# Fitting a minibinder to a flavin reductase

The surface in play is a patch of a flavin reductase from Eubacteriales, where loops meet helical segments and a stretch of strand. It mixes aromatic rings with polar and charged side chains, and a 79-residue minibinder covers it mainly with a β-sheet.

Target sequence: MDLKRLGQISDSFNLQMPKGVFLSARDEDKDNVMTIGWGSIGVMWGKPVLTVVVRYSRYTAELLKNSDVFTVSVPKAGDMKEELRICGKVSGRDMDKFEKAGLTKAQGRTVNAPVILGCETQFECKILYRQSMEPNLLDGEIDKRHYTDHDYHVFYIGEIVDCY

Starting binder: MEIIYFRYGDYLVEAMVVRFPGEDKDTYLFVVYTTVYDERGNIVHVFTLELDVPEDELYRALDKELYERVLDFVLRRRR

Co-folded model of the target and the binder:
């Protein structure tokens, strides 16, 4: 993916992210999808990258311990609201979220993780860096507002190796 | 949430421990956010440990990992 293409898709990605996108991961024969509303798209190490964050309490964080890839599937604006709600609230540890939310998954064409059919854009990513969020480095107001339960996120920075 | 303090030479280590369900029924995932202070009280290092162990093994596992990380940190500063 080149930087011109990255610039062309960044506005729509950033507008949709706070409304929800699907993050998917796979560890061997187990996979999961969750809704995320925080992330960024940009350039790191001269590569087009996607940054996503996942709380330690989420099943997806468990899968990402043993995987070096993930996908982000971006719904068309205004679409899939109920699916996003379900995938943001229900734990895949106890059920098949794809089935519960009525999502059709497909194998990623480049990385070994599922993508969500029907979404406007698919990002397939290879993890370059992961970093637990360090509370002592976090802005105090952000910590107080979002992390009173101490369930901090892990950052995952992935190279966008495919986008369609 | 629990805070535990360790001392390794001139360094004080503050370990904030948060637990989540572990891989097995009898274990927990302990996520440990650590801060290393020098003798003046300055923060000189921060890092996170993830320990999947039974609760009664937490302190021993944490002491071992912290000692190794502080030792590695000290050796790198001498270079």
């Amino acid at each position: 993916m080149d930087l011109k293409r990255l610039g062309q898709i960044s506005d729509s990605f950033n507008l949709q992210m706070p409304k929800g996108v699907f993050l998917s991961a796979r560890d061997e024969d187990k996979d999961n999808v969750m809704t995320i509303g925080w992330g960024s798209i940009g350039v790191m190490w001269g590569k087009p990258v996607l940054t996503v964050v996942v709380r330690y309490s989420r099943y997806t964080a468990e899968l990402l311990k043993n995987s070096d890839v993930f996908t982000v599937s971006v719904p068309k604006a205004g679409d899939m609201k109920e699916e996003l709600r379900i995938c943001g609230k229900v734990s895949g540890r106890d059920m098949d979220k794809f089935e519960k939310a009525g999502l059709t998954k497909a194998q990623g064409r480049t990385v070994n993780a599922p993508v969500i059919l029907g979404c406007e854009t698919q990002f397939e990513c290879k993890i370059l860096y992961r970093q637990s969020m360090e509370p002592n480095l976090l802005d105090g107001e952000i910590d107080k507002r979002h992390y009173t339960d101490h369930d901090y996120h892990v950052f995952y920075i992935g190279e966008i190796v495919d986008c369609y | 949430m629990e805070i535990i303090y360790f001392r390794y030479g001139d360094y004080l280590v503050e370990a904030m421990v948060v637990r989540f369900p572990g891989e097995d029924k009898d274990t927990y995932l302990f996520v440990v956010y650590t801060t290393v202070y020098d003798e003046r009280g300055n923060i000189v290092h921060v890092f996170t440990l993830e320990l999947d162990v039974p609760e009664d093994e937490l302190y021993r596992a944490l002491d071992k990992e912290l000692y190794e990380r502080v030792l590695d940190f000290v050796l790198r500063r001498r270079r």

Every structure and outcome here is a computed prediction, not a measurement. Each candidate edits the best design so far and is compared with it.

## 1. L29M, V46Y and F47L

Problem: True or false: L29M, V46Y and F47L change predicted binding very little.

Solution: False; it deteriorates. Binder Val46 originally packs against target Glu134 and Leu137, while binder Leu29 and Phe47 only graze the target. Tyrosine may crowd valine's spot, but the candidate has no reliable pose to confirm that.

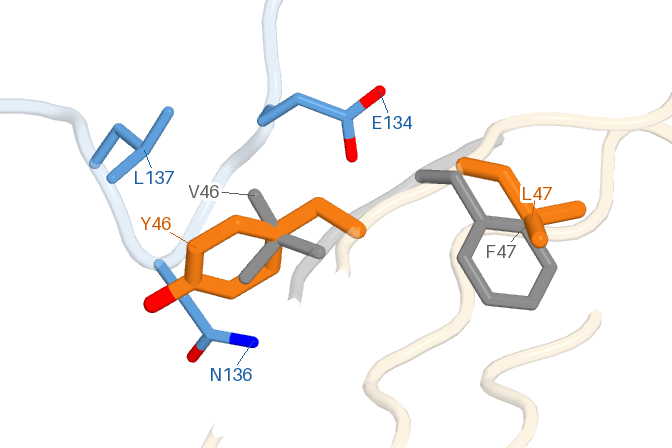
V46Y and F47L near target Glu134, Asn136 and Leu137, with old side chains gray, new ones orange and target residues blue. Here and below, any dashes link polar atoms that lie close in one sampled model; the text follows the consensus of the predictions, so the two can differ.

## 2. E14Q, M16V and V46A

Problem: What do E14Q, M16V and V46A do to predicted affinity?

Solution: They reduce it sharply, leaving the pose uncertain. Binder Glu14 lies lightly against target Asn136, and binder Met16 rests on target Pro135. Shortening both Met16 and Val46 could weaken packing, though no edit can be singled out.

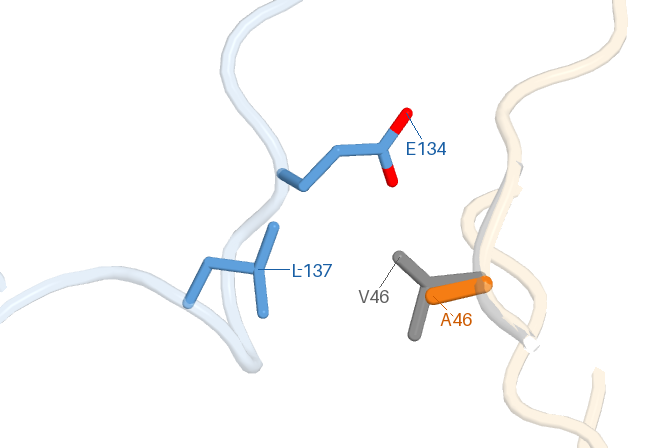
V46A, overlaid on the earlier pose, near target Glu134 and Leu137.

## 3. Y33H

Problem: Is the Y33H candidate predicted to bind more strongly?

Solution: Yes, more strongly. On the binder's fourth strand, histidine packs against target Pro135 and Tyr152 just as tyrosine does, and binder Thr48 gains a hydrogen bond to target Ser132. The smaller ring may let the neighboring strand settle closer. Y33H carries forward.

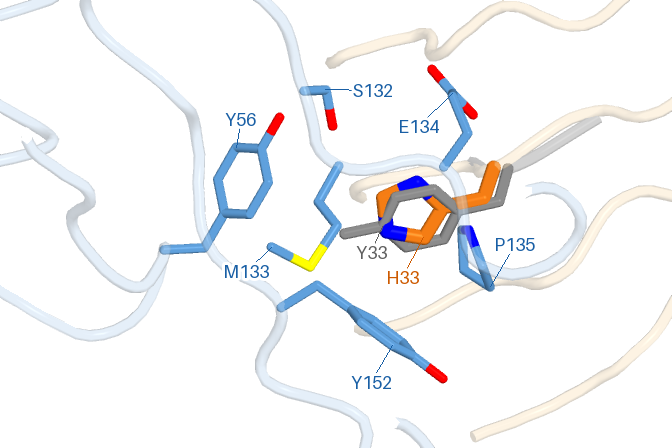
Y33H among target Tyr56, Pro135 and Tyr152.

## 4. M16V, F20Y and H33G

Problem: True or false: M16V, F20Y and H33G leave modelled binding much as it is.

Solution: False; it deteriorates badly, and no dependable pose emerges. Binder Phe20 normally sits against target Tyr56, Ser57 and Asp151, where tyrosine would have to fit an extra hydroxyl. The other edits trim both binder side chains resting on target Pro135, plausibly leaving a gap.

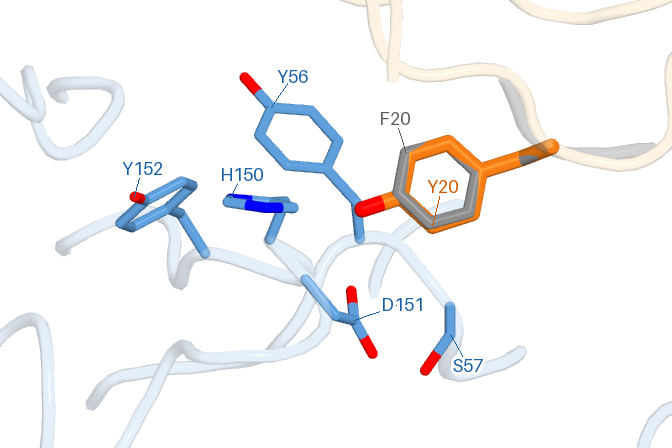
F20Y, overlaid on the earlier pose, near target Tyr56, Ser57 and Asp151.

## 5. H33G, I43K and E65K

Problem: Please excuse the basic question, but what do H33G, I43K and E65K do to expected affinity?

Solution: They reduce it greatly, with no convincing pose. Binder Ile43, in a loop, and Glu65, in the helix, have no lasting target contacts beforehand. That makes the lost His33 ring the main suspect, especially as glycine also tends to destabilize strands.

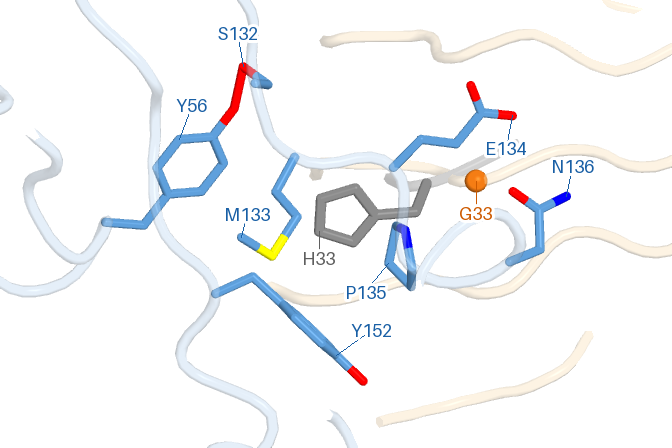
H33G near target Tyr56, Pro135 and Tyr152.

## 6. V31P

Problem: Is the V31P candidate a stronger binder in the model?

Solution: No, it's far weaker, and its placement is unresolved. Binder Val31 packs against target Tyr56 from the fourth strand. Proline lacks a backbone NH and can disturb a sheet, which might matter in this particular sequence.

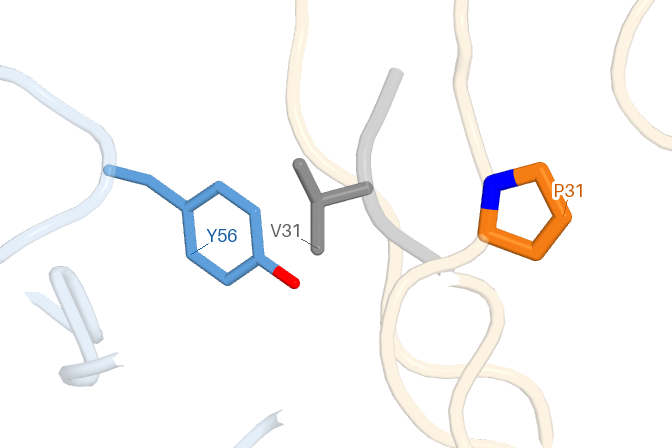
V31P, overlaid on the earlier pose, beside target Tyr56.

## 7. E23K

Problem: True or false: E23K makes little difference to predicted binding.

Solution: False; it improves greatly. Glu23, in a binder loop, has no persistent target contact, whereas lysine just reaches target Glu62. Reversing the charge may turn repulsion into attraction. Elsewhere, binder Ile43 now packs against target Asn136, and binder Glu50 forms a salt bridge with target Arg130. E23K is kept.

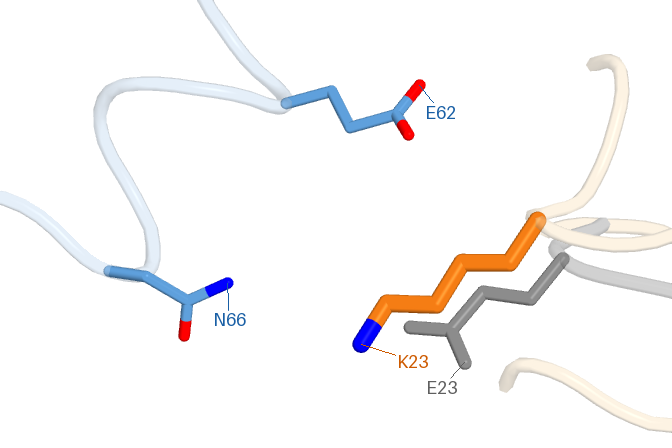
E23K near target Glu62 and Asn66.

## 8. I3E, D10R and L75R

Problem: What do I3E, D10R and L75R do to computed affinity?

Solution: They leave it about the same. These binder positions, in a strand, a loop and the helix, make no sustained target contact before or after, which probably explains why the new charges are tolerated. None is kept.

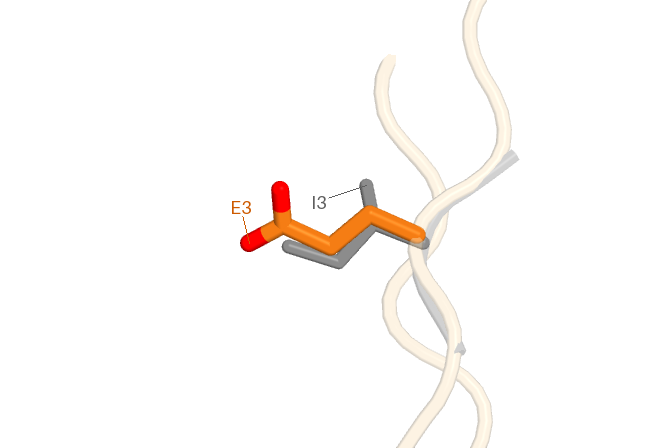
I3E, with no target residue close enough to draw.

## 9. V31P

Problem: With Lys23 now in the binder, does V31P strengthen predicted binding?

Solution: No, it binds about as well. Proline takes over valine's packing against target Tyr56, while binder Ile43 loses touch with target Asn136. Only E23K separates this from candidate 6, so proline's cost seems to depend on the surrounding design. It is not adopted here.

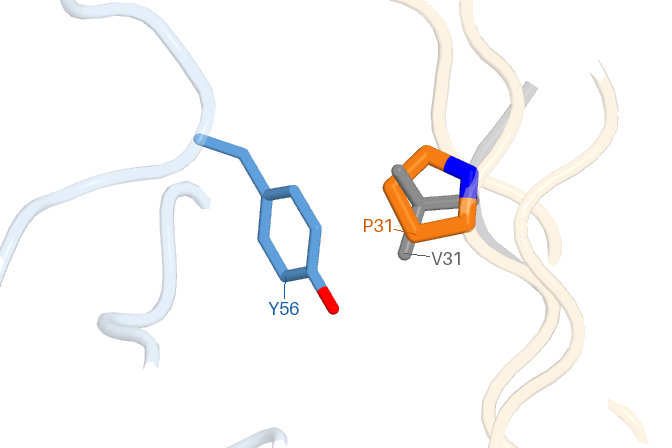
V31P beside target Tyr56.

## 10. L75R

Problem: True or false: L75R alone changes modelled binding very little.

Solution: True. Neither leucine nor arginine engages the target from this spot on the binder's helix, in line with candidate 8. Leucine stays.

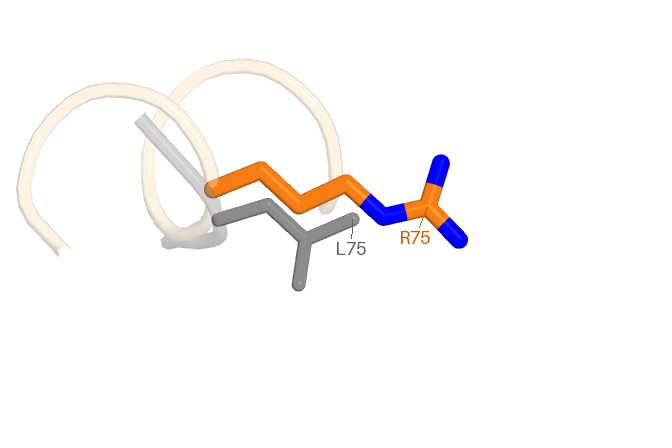
L75R, with no target residue within drawing range.

## 11. F47Y

Problem: What does F47Y do to predicted affinity?

Solution: It reduces it. Either ring, on the binder's fifth strand, only brushes target Glu134. Yet binder Tyr37 loses its hydrogen bond to target Asn136, and binder Glu50 its salt bridge to target Arg130. The added hydroxyl may shift the sheet, though the local contacts don't show how.

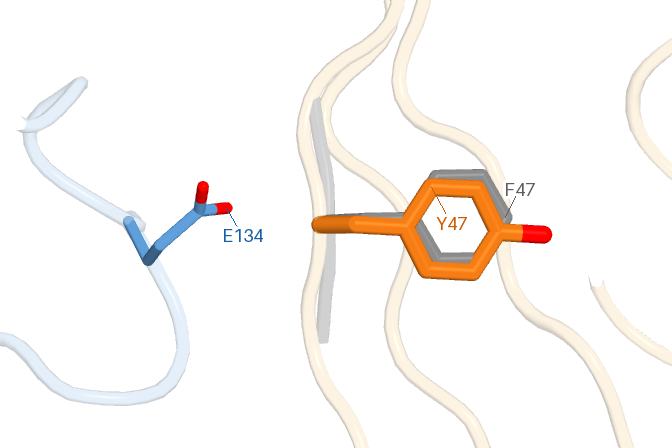
F47Y beside target Glu134.

## 12. V31P, V46A and A61V

Problem: Are V31P, V46A and A61V together expected to make a stronger binder?

Solution: Yes, stronger. Binder Pro31 keeps the packing against target Tyr56, Ala46 keeps that against target Glu134 and Leu137, and Val61 in the helix makes no steady target contact. Binder His33 now reaches target Tyr56, and binder Thr48 regains a backbone hydrogen bond to target Glu134. Alanine may let the strand approach more closely, but the credit belongs to the trio, and all three carry forward.

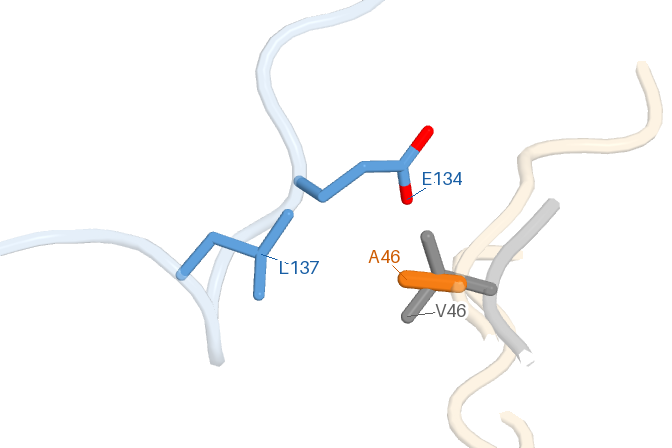
V46A against target Glu134 and Leu137.

## 13. M16L, H33R and I43F

Problem: True or false: M16L, H33R and I43F hardly alter predicted binding.

Solution: False; it deteriorates steeply, without a trustworthy pose. In the best design so far, binder Met16 touches target Pro135 and His150, binder His33 touches target Tyr56 and Pro135, and binder Ile43 touches target Asn136 and Leu137. A branched leucine, long charged arginine or bulky phenylalanine could each upset that fit.

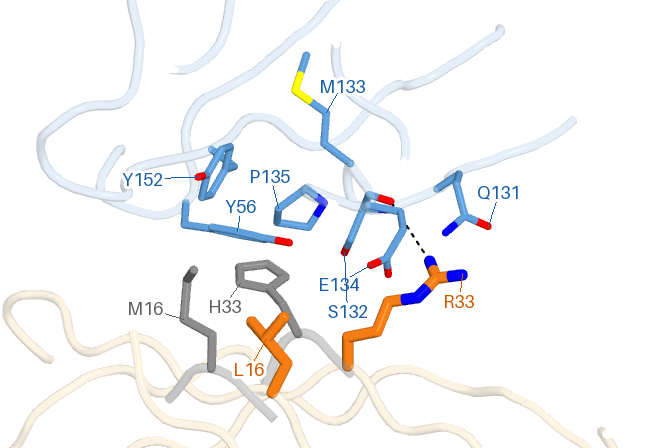
H33R and M16L near target Tyr56, Pro135 and Tyr152.

## 14. M16I, P31V and H33P

Problem: What do M16I, P31V and H33P do to modelled affinity?

Solution: They reduce it severely, and the binder cannot be placed with confidence. Valine at binder position 31 has packed against target Tyr56 before, so suspicion falls on the other edits, which replace the flexible methionine and flat ring around target Pro135.

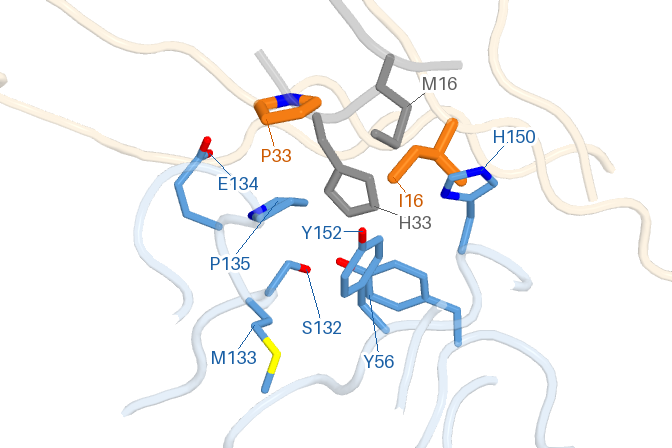
H33P and M16I near target Tyr56, Pro135 and His150.

## 15. P31D, F47Q and E50K

Problem: Do P31D, F47Q and E50K make a stronger binder in the prediction?

Solution: No, a much weaker one, with no settled pose. Binder Glu50 hydrogen-bonds to target Tyr56 and pairs with target Arg130, which lysine would likely repel. Aspartate puts charge where binder Pro31 packs against that same tyrosine, and glutamine removes the binder's Phe47 ring. Any of these could contribute.

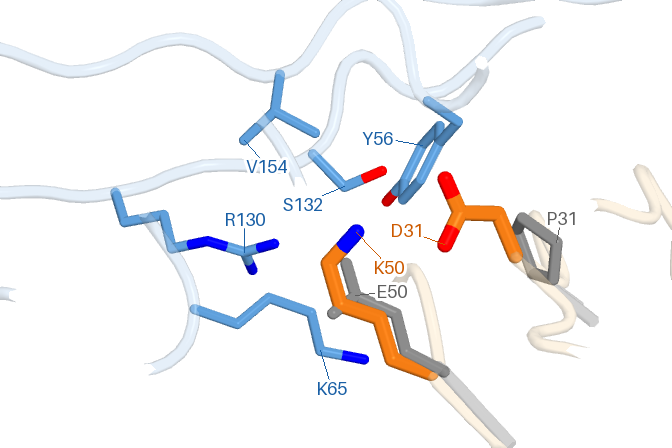
E50K and P31D, overlaid on the earlier pose, near target Tyr56, Lys65 and Arg130.

## What this target wants

The best design overall is candidate 12, carrying E23K, V31P, Y33H, V46A and A61V. It is predicted to bind far better than the start, with a confidently modelled interface.

Final binder: MEIIYFRYGDYLVEAMVVRFPGKDKDTYLFPVHTTVYDERGNIVHAFTLELDVPEDELYRVLDKELYERVLDFVLRRRR

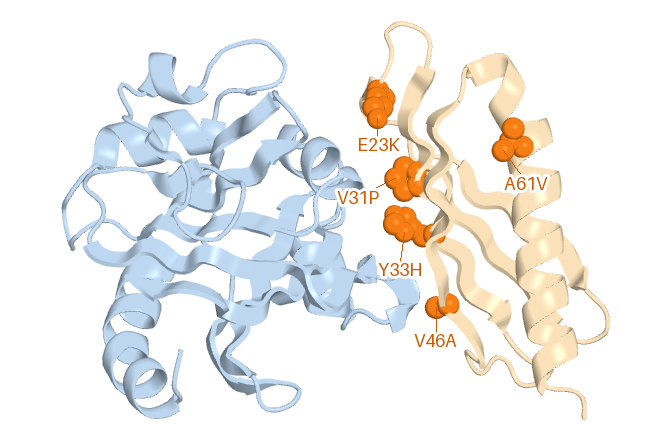
The final complex, with the target pale blue, the binder pale orange and side chains that differ from the start as orange spheres.

The predictions favor close packing around target Tyr56 and Pro135: binder Met16, Phe20, a compact nonpolar residue at 31, and histidine over tyrosine at 33. Binder Met1 and Val18 help cover target His150, while Ile43 and a small side chain at 46 meet target Leu137.

The favored polar contacts run from binder Thr48 to target Ser132 and Glu134, and from binder Glu14, Thr35 and Tyr37 to target Asn136. Charge is best matched, with binder Lys23 near target Glu62 and binder Glu50 against target Arg130.

The predictions argue against tyrosine at binder position 47, and proline at 31 is safe only in some backgrounds. Replacing Met16, His33 or Glu50, or enlarging position 46, also looks risky, although those edits appear only in combinations.